# Designing a minibinder against peptide deformylase

Target, peptide deformylase: MAIRQIRVVPDPVLRTACEPVETITPAVHQLVTDLLDTVNDPGRAGLSANQIGVSLRVFSYNIGGKLGYVINPIIVETSGEQYGEEGCLSVPNLWYPTRRADYAKVKGINLQGKEITLEGKGLMGRMLQHECDHLDGHVYLDRLEKDARRQAMRQLRSR

Starting binder: QKFEDFKRYFADFIKELMKKYGVDEKFALHVLKYLAKEYNKGKIKSYEEIKKELEYRLRHIQY

Here is the predicted structure of the unmutated complex.
């Protein structure tokens, strides 16, 4: 039950692909609790475990005050396109229009080991893709077109 | 003040922000509900301050 420190670029944990959860242990329960507590802030839509320093494939979300989590998420479907401002707790004070699929569908499991599905368009679709990227060791700046990505990387180096 | 009063007062502004930033009404009202609570606690001093904070948070959704 803790609000955790957000890891920010260039922390190596953000660039390492996260490992799947193989066993639901008390540590995994605590991780989910920490992720839910940390994402529970108006204006935060999602949070991946490596953003709080834990390299396991778990994320939490906060969509309109509805909190949830997914263990071992896999994107199973995407469709359409959206283009809009995206930011990241781990890349503070930078905001860039980022192209994503409009719709995304994610499957994973809950703390009881049961399959769960999470899907949606727009903000939900952006969140699902954003958090799954984090678990693969990517940040949203990786998705920017060439000139914007170059500018963003330059701003990060001058920090 | 009751949350319904804030909803009525900010209704047109929320529609504007939804169009401008592509956020849905449920998300916007969730943020407004938090800000209304902060106003009732005295931590936010004016409706003008609510307006500024609402736009900032809806423009800068964090993932």
């Amino acid at each position: 039950m803790a609000i955790r420190q957000i890891r920010v670029v260039p922390d190596p944990v953000l660039r390492t692909a996260c490992e799947p959860v193989e066993t639901i242990t008390p540590a995994v329960h605590q991780l989910v609790t920490d992720l839910l507590d940390t994402v529970n802030d108006p204006g935060r839509a999602g949070l991946s475990a490596n953003q709080i320093g834990v390299s396991l494939r778990v994320f939490s979300y906060n969509i309109g005050g509805k909190l949830g989590y997914v263990i071992n998420p896999i994107i199973v479907e995407t469709s359409g396109e959206q283009y809009g401002e995206e930011g990241c707790l781990s890349v503070p004070n930078l905001w860039y229009p980022t192209r994503r699929a409009d719709y995304a569908k994610v499957k994973g499991i809950n703390l009881q080991g049961k399959e769960i599905t999470l899907e949606g368009k727009g903000l939900m679709g952006r969140m699902l893709q954003h958090e799954c990227d984090h678990l693969d060791g990517h940040v949203y700046l990786d998705r920017l077109e060439k000139d914007a990505r170059r500018q963003a990387m330059r701003q990060l180096r001058s920090r | 003040q009751k949350f319904e009063d804030f909803k009525r007062y900010f209704a047109d502004f929320i529609k504007e922000l939804m169009k401008k930033y592509g956020v849905d009404e449920k998300f916007a009202l969730h943020v407004l509900k938090y800000l209304a609570k902060e106003y009732n606690k005295g931590k936010i001093k004016s409706y003008e301050e609510i307006k500024k904070e609402l736009e900032y948070r809806l423009r800068h959704i964090q993932y």

All structures and outcomes described here are computed predictions, not laboratory measurements.

## The binder's tail and second helix

Round 1. What does H60S/Y63N do to the binder's C-terminal tail? H60 rests against target W95. Y63 sits among target A45, E86, R126, M127 and H130, and its backbone hydrogen-bonds to target Q51 and L89.

Result: The design ranks worse than the start, which remains the running best. The binder can no longer be placed reliably on the target. Trading two rings for small polar groups probably costs contact surface, but the two effects cannot be separated here.

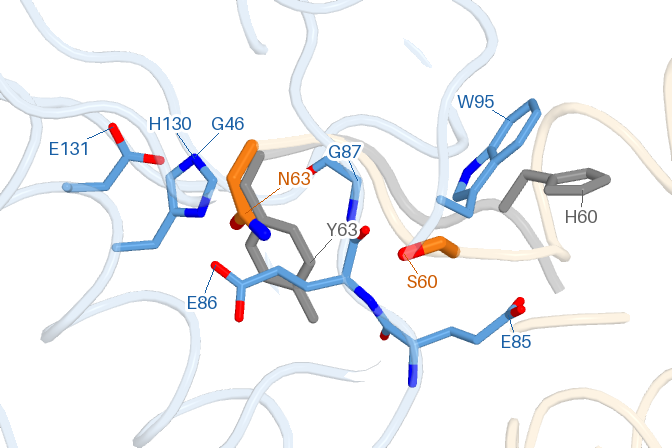
H60S/Y63N, with old side chains in gray, new ones in orange and target residues, including E86, W95 and H130, in blue. In every panel, a dashed line is a polar contact in that particular model; some don't hold up in repeat predictions, and the text doesn't count them.

Round 2. What happens when H60D alone puts a carboxylate in place of the ring touching target W95?

Result: Predicted binding is reduced, and the binder's position is uncertain. A short, negatively charged side chain is probably a poor partner for tryptophan's broad ring.

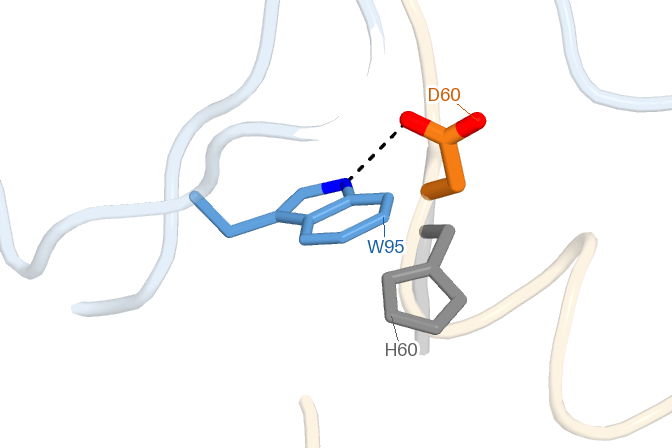
H60D beside target W95.

Round 3. Y34, in the binder's second helix, lies against target P42. What follows when Y34F removes its hydroxyl?

Result: The ranking is about the same, so Y34 stays. Phenylalanine keeps the contact with target P42, which binder H30 now also reaches. The hydroxyl appears to contribute little.

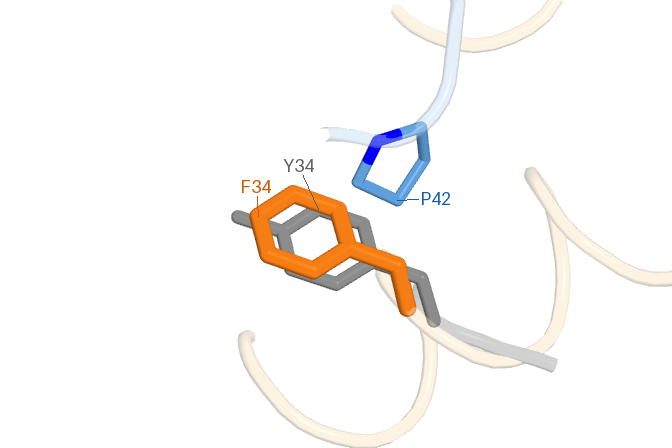
Y34F next to target P42.

Round 4. How does H60L fare, exchanging the histidine against target W95 for a branched hydrocarbon?

Result: It comes out behind in the prediction, with no dependable placement of the binder. Hydrophobic character alone seems insufficient here, perhaps because leucine lacks a flat face.

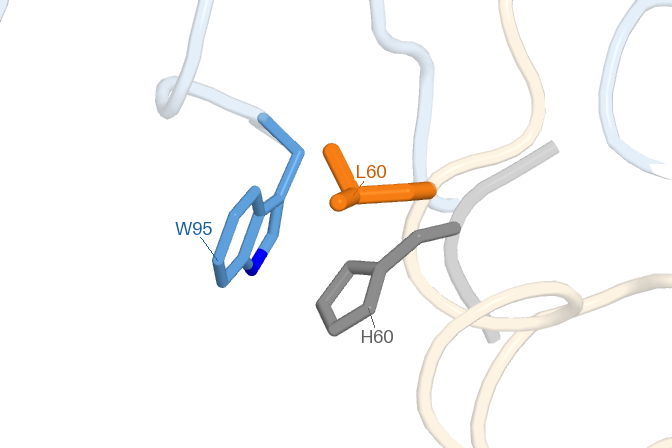
H60L with target W95.

Round 5. Binder K26, in the second helix, is near another positive charge, target K66. What is the effect of K26H, which brings in a mostly neutral ring?

Result: Predicted binding is essentially unchanged, and K26 stays. The like-charge pairing disappears, and binder H26 and F27 both touch target G64. The repulsion may have been only a small burden.

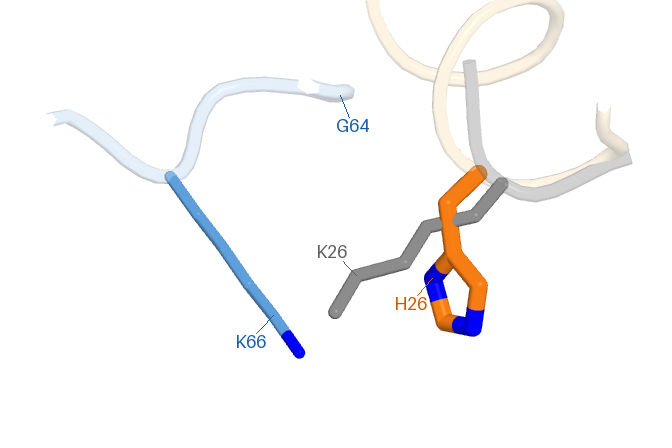
K26H near target G64 and K66.

Round 6. What if H60Y gives target W95 a larger ring in place of histidine?

Result: The design ranks level with the running best, which keeps H60. The new tyrosine lies against target W95. Elsewhere, binder H30 and V31 gain contact with target P42, while binder Y63 loses its backbone hydrogen bond to target Q51. Since tyrosine is tolerated where aspartate and leucine are not, an aromatic ring is probably what matters.

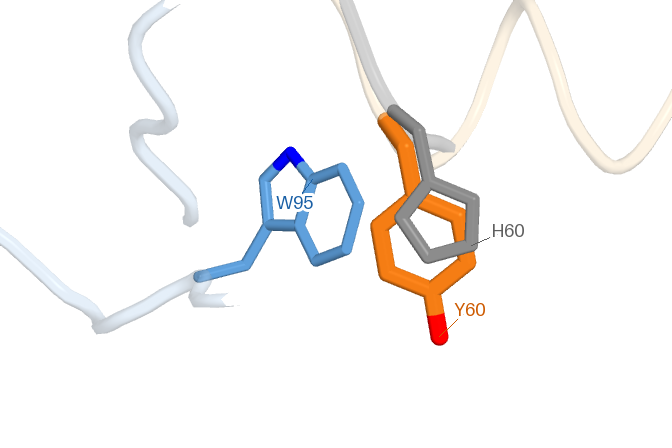
H60Y alongside target W95.

## The third helix and the tail

Round 7. R57, in the binder's third helix, hydrogen-bonds to the backbone of target P42, while binder H60 touches target W95. How does R57F/H60I compare?

Result: The variant is predicted to bind more weakly, and its arrangement on the target is unresolved. The earlier rounds cast suspicion on losing the ring at position 60, though this pair does not isolate either replacement.

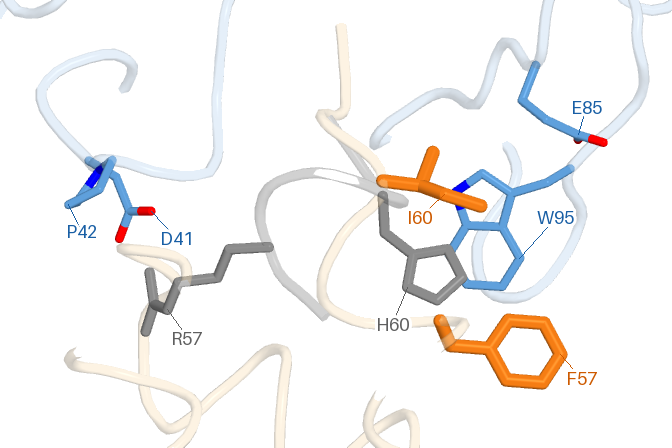
R57F/H60I with target D41, P42, E85 and W95.

Round 8. What does R57Y do on its own, putting a phenol ring in place of the arginine that bonds to target P42?

Result: It ranks better and becomes the running best. Y57 lies across target P42 and G43, whose proline ring and exposed backbone plausibly suit a flat side chain better than a flexible, charged one. The gain comes despite losing the arginine's hydrogen bond and the contacts of binder F27 with target G43 and binder Q62 with target R44.

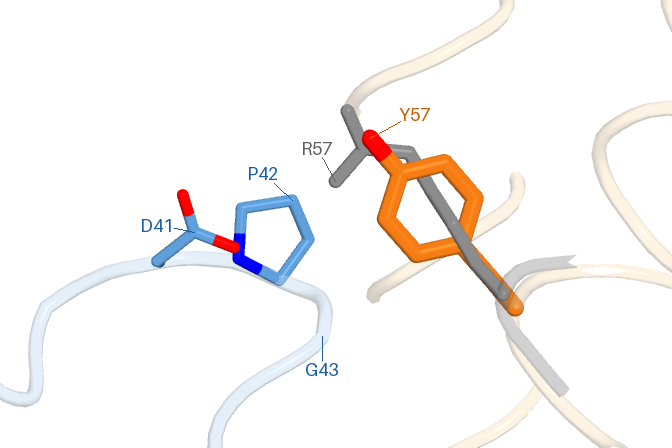
R57Y beside target D41, P42 and G43.

Round 9. Binder Y63 occupies the pocket formed by target A45, E86, R126, M127 and H130. What comes of Y63T, which puts a small, branched side chain there?

Result: Predicted binding is reduced, so Y63 stays. Threonine still touches target R126, M127 and H130 but gives up A45 and E86, and its backbone bonds to target G46 and G87 instead of Q51 and L89. Binder Q62 gains hydrogen bonds to the backbone of target C88 and L89. These new bonds apparently cannot make up for the missing ring.

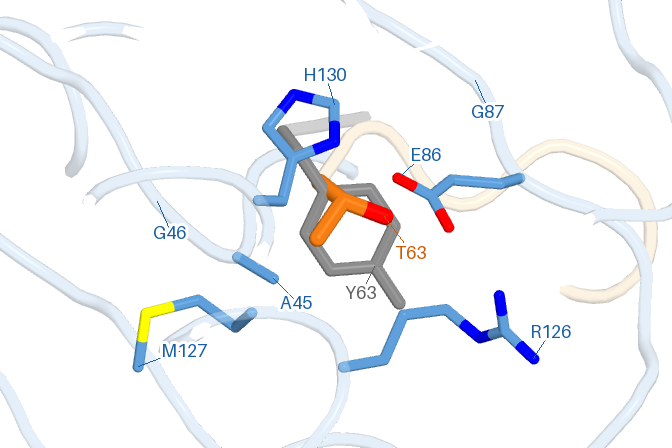
Y63T among target A45, E86, R126, M127 and H130.

## Around target L123 and P42

Round 10. Binder F27, in the second helix, touches target I63 and L123, and binder Y63 sits in the pocket by target M127 and H130. What does F27I/Y63F change?

Result: The pair comes out ahead in the prediction, and both replacements join R57Y in the running best. I27 keeps the same partners as F27. F63 retains the tyrosine's contacts, adding target L123 and a backbone hydrogen bond to target G87, which binder Q62 now touches too. A ring without a hydroxyl may settle into the pocket more easily, but either replacement could be responsible.

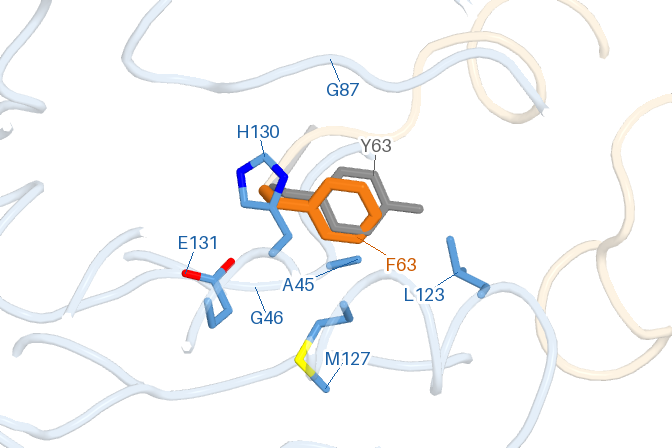
Y63F among target A45, G87, L123, M127 and H130.

Round 11. V31, in the binder's second helix, only grazes target P42. What does an extra carbon do in V31I?

Result: The ranking hardly moves, and V31 stays. Isoleucine makes similarly faint contact with target P42, so the added bulk seems to find little use. Binder Q62 loses its contact with target G87.

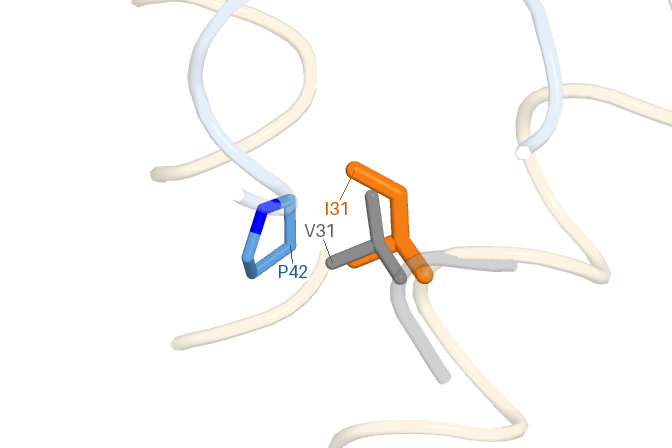
V31I near target P42.

Round 12. How does V31M/F63I fare, lengthening the side chain at the edge of target P42 and exchanging the ring in the pocket by target L123 and M127 for isoleucine?

Result: It ranks far worse, and neither replacement is kept. M31 does reach target P42, but binder Y57 loses that contact. Binder I63 no longer touches target L123 or M127, and its backbone loses the bonds to target Q51 and L89 while gaining one to H130. As with Y63T, an underfilled pocket is a likely cause, although methionine may also disturb Y57.

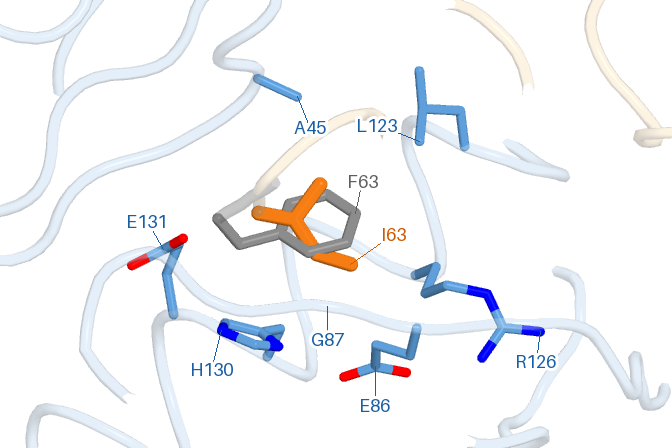
F63I with target A45, E86, L123, R126 and H130.

## The target's G64 loop and the region around G43

Round 13. In the running best, binder K26 just brushes target G64. What is the effect of a shorter, uncharged side chain in K26T?

Result: Predicted binding is about the same, and the replacement is not carried forward. Threonine also only skims target G64. As with K26H, simply removing the positive charge seems to achieve little.

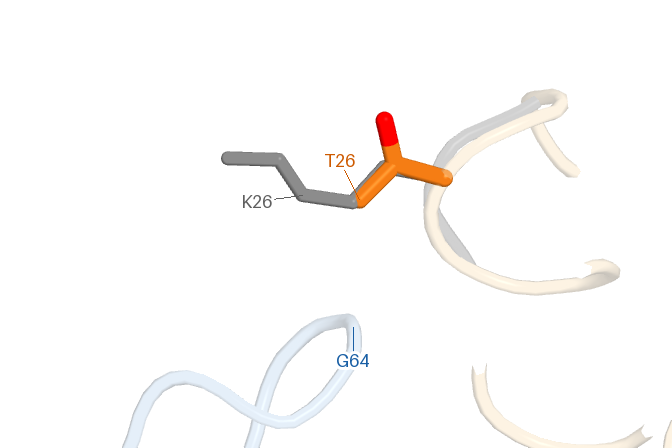
K26T near target G64.

Round 14. H30, in the binder's second helix, rests on target G64 and G65. What happens with H30Y?

Result: The design is predicted to bind more tightly and becomes the running best. Y30 keeps both glycine contacts, extends to target P42 and N62, and hydrogen-bonds to that asparagine. Glycines leave the backbone accessible to a ring, and tyrosine probably helps by covering this surface while reaching a polar partner.

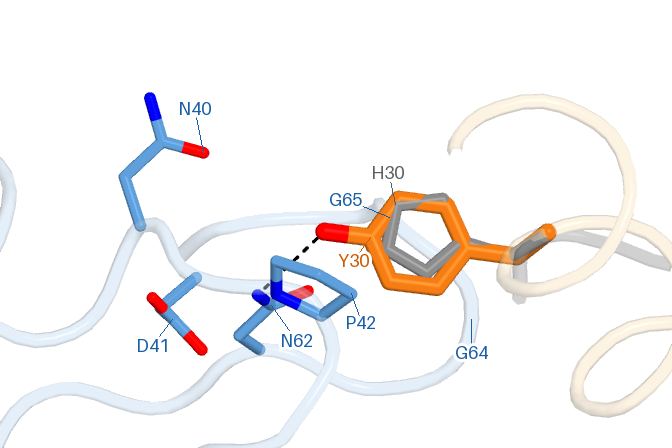
H30Y with target P42, N62, G64 and G65.

Round 15. In the tail, binder Q62 forms backbone hydrogen bonds with target G43 and A45, touches target G87 and L89, and bonds to the backbone of target C88. What does Q62E do, adding a negative charge in nearly the same shape?

Result: It comes out about even, so Q62 stays. Glutamate loses the bond to target C88, keeps the other contacts and adds one with target W95. This position may work largely through its backbone, which both residues share.

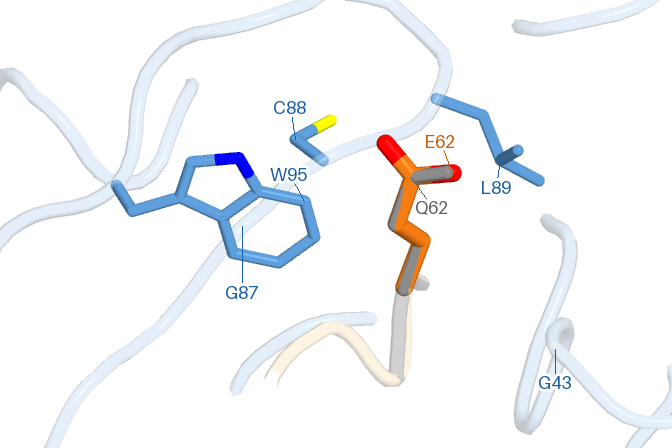
Q62E among target G43, G87, C88, L89 and W95.

Round 16. In the running best, binder K26 again lies near the like charge of target K66, and binder I27 touches target L123. What follows from K26D/I27V, which reverses one charge and trims its neighbour?

Result: Predicted binding is improved, and both replacements enter the running best. D26 makes only glancing contact with target G64, and V27 still meets target L123. A negative charge may suit the surroundings of target K66 more than histidine or threonine does, but no salt bridge appears and the valine's share is unknown. The contacts alone do not settle the cause.

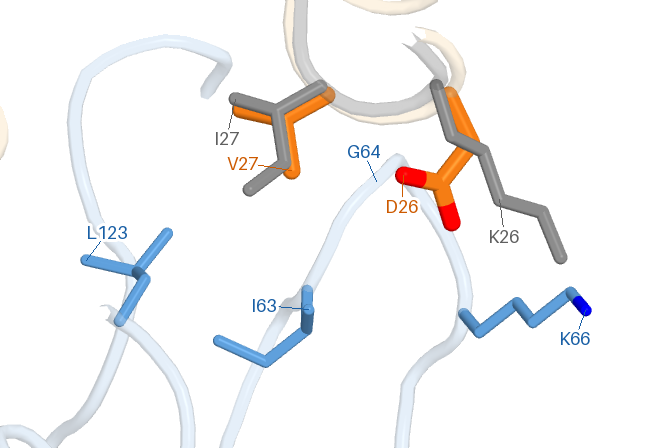
K26D/I27V with target I63, G64, K66 and L123.

Round 17. Binder Y57 covers target P42 and G43. What happens when Y57F removes its hydroxyl?

Result: The two designs rank about equally, and Y57 stays. Phenylalanine covers the same target residues, suggesting that the ring does the work. This also points to H60I as the likelier problem in round 7.

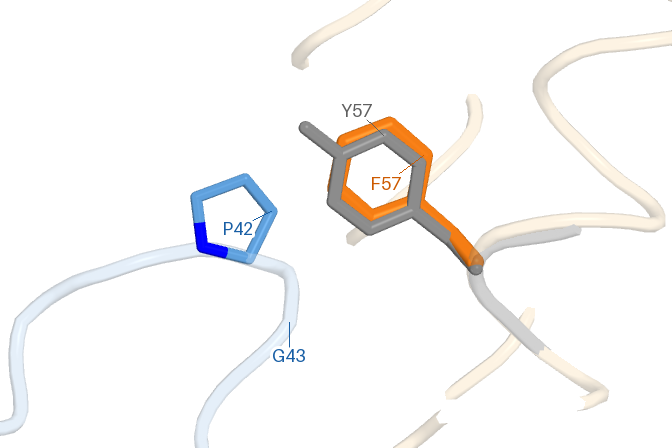
Y57F beside target P42 and G43.

## The whole interface

The best design overall comes from round 16 and carries K26D/F27V/H30Y/R57Y/Y63F. It ranks far better than the start, and its interface is predicted with confidence.

Final binder: QKFEDFKRYFADFIKELMKKYGVDEDVALYVLKYLAKEYNKGKIKSYEEIKKELEYYLRHIQF

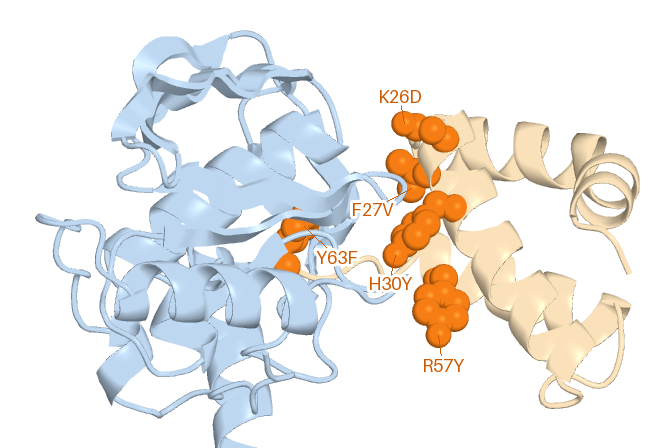
The final complex, with the target in pale blue, the binder in pale orange and side chains that differ from the start as orange spheres.

The predictions favor a binder tail with aromatic residues at positions 60 and 63. F63 fills the pocket lined by target A45, E86, L123, R126, M127 and H130, while its backbone bonds to target Q51, G87 and L89. At binder position 60, histidine or tyrosine supplies a ring for target W95. Between them, binder I61, which is never varied, touches target A45 and L123, and glutamine or glutamate at binder position 62 pairs its backbone with target G43 and A45.

On the binder's helices, the predictions favor rings around target P42: tyrosine or phenylalanine at positions 34 and 57, and tyrosine at position 30, where it also hydrogen-bonds to target N62. A modest hydrophobic side chain at binder position 27 suffices for contact with target L123, and D26 with V27 is favored as a pair.

The main things to avoid, according to the predictions, are nonaromatic side chains at binder positions 60 and 63. Every variant that gives up either ring ranks worse, even when new hydrogen bonds form nearby.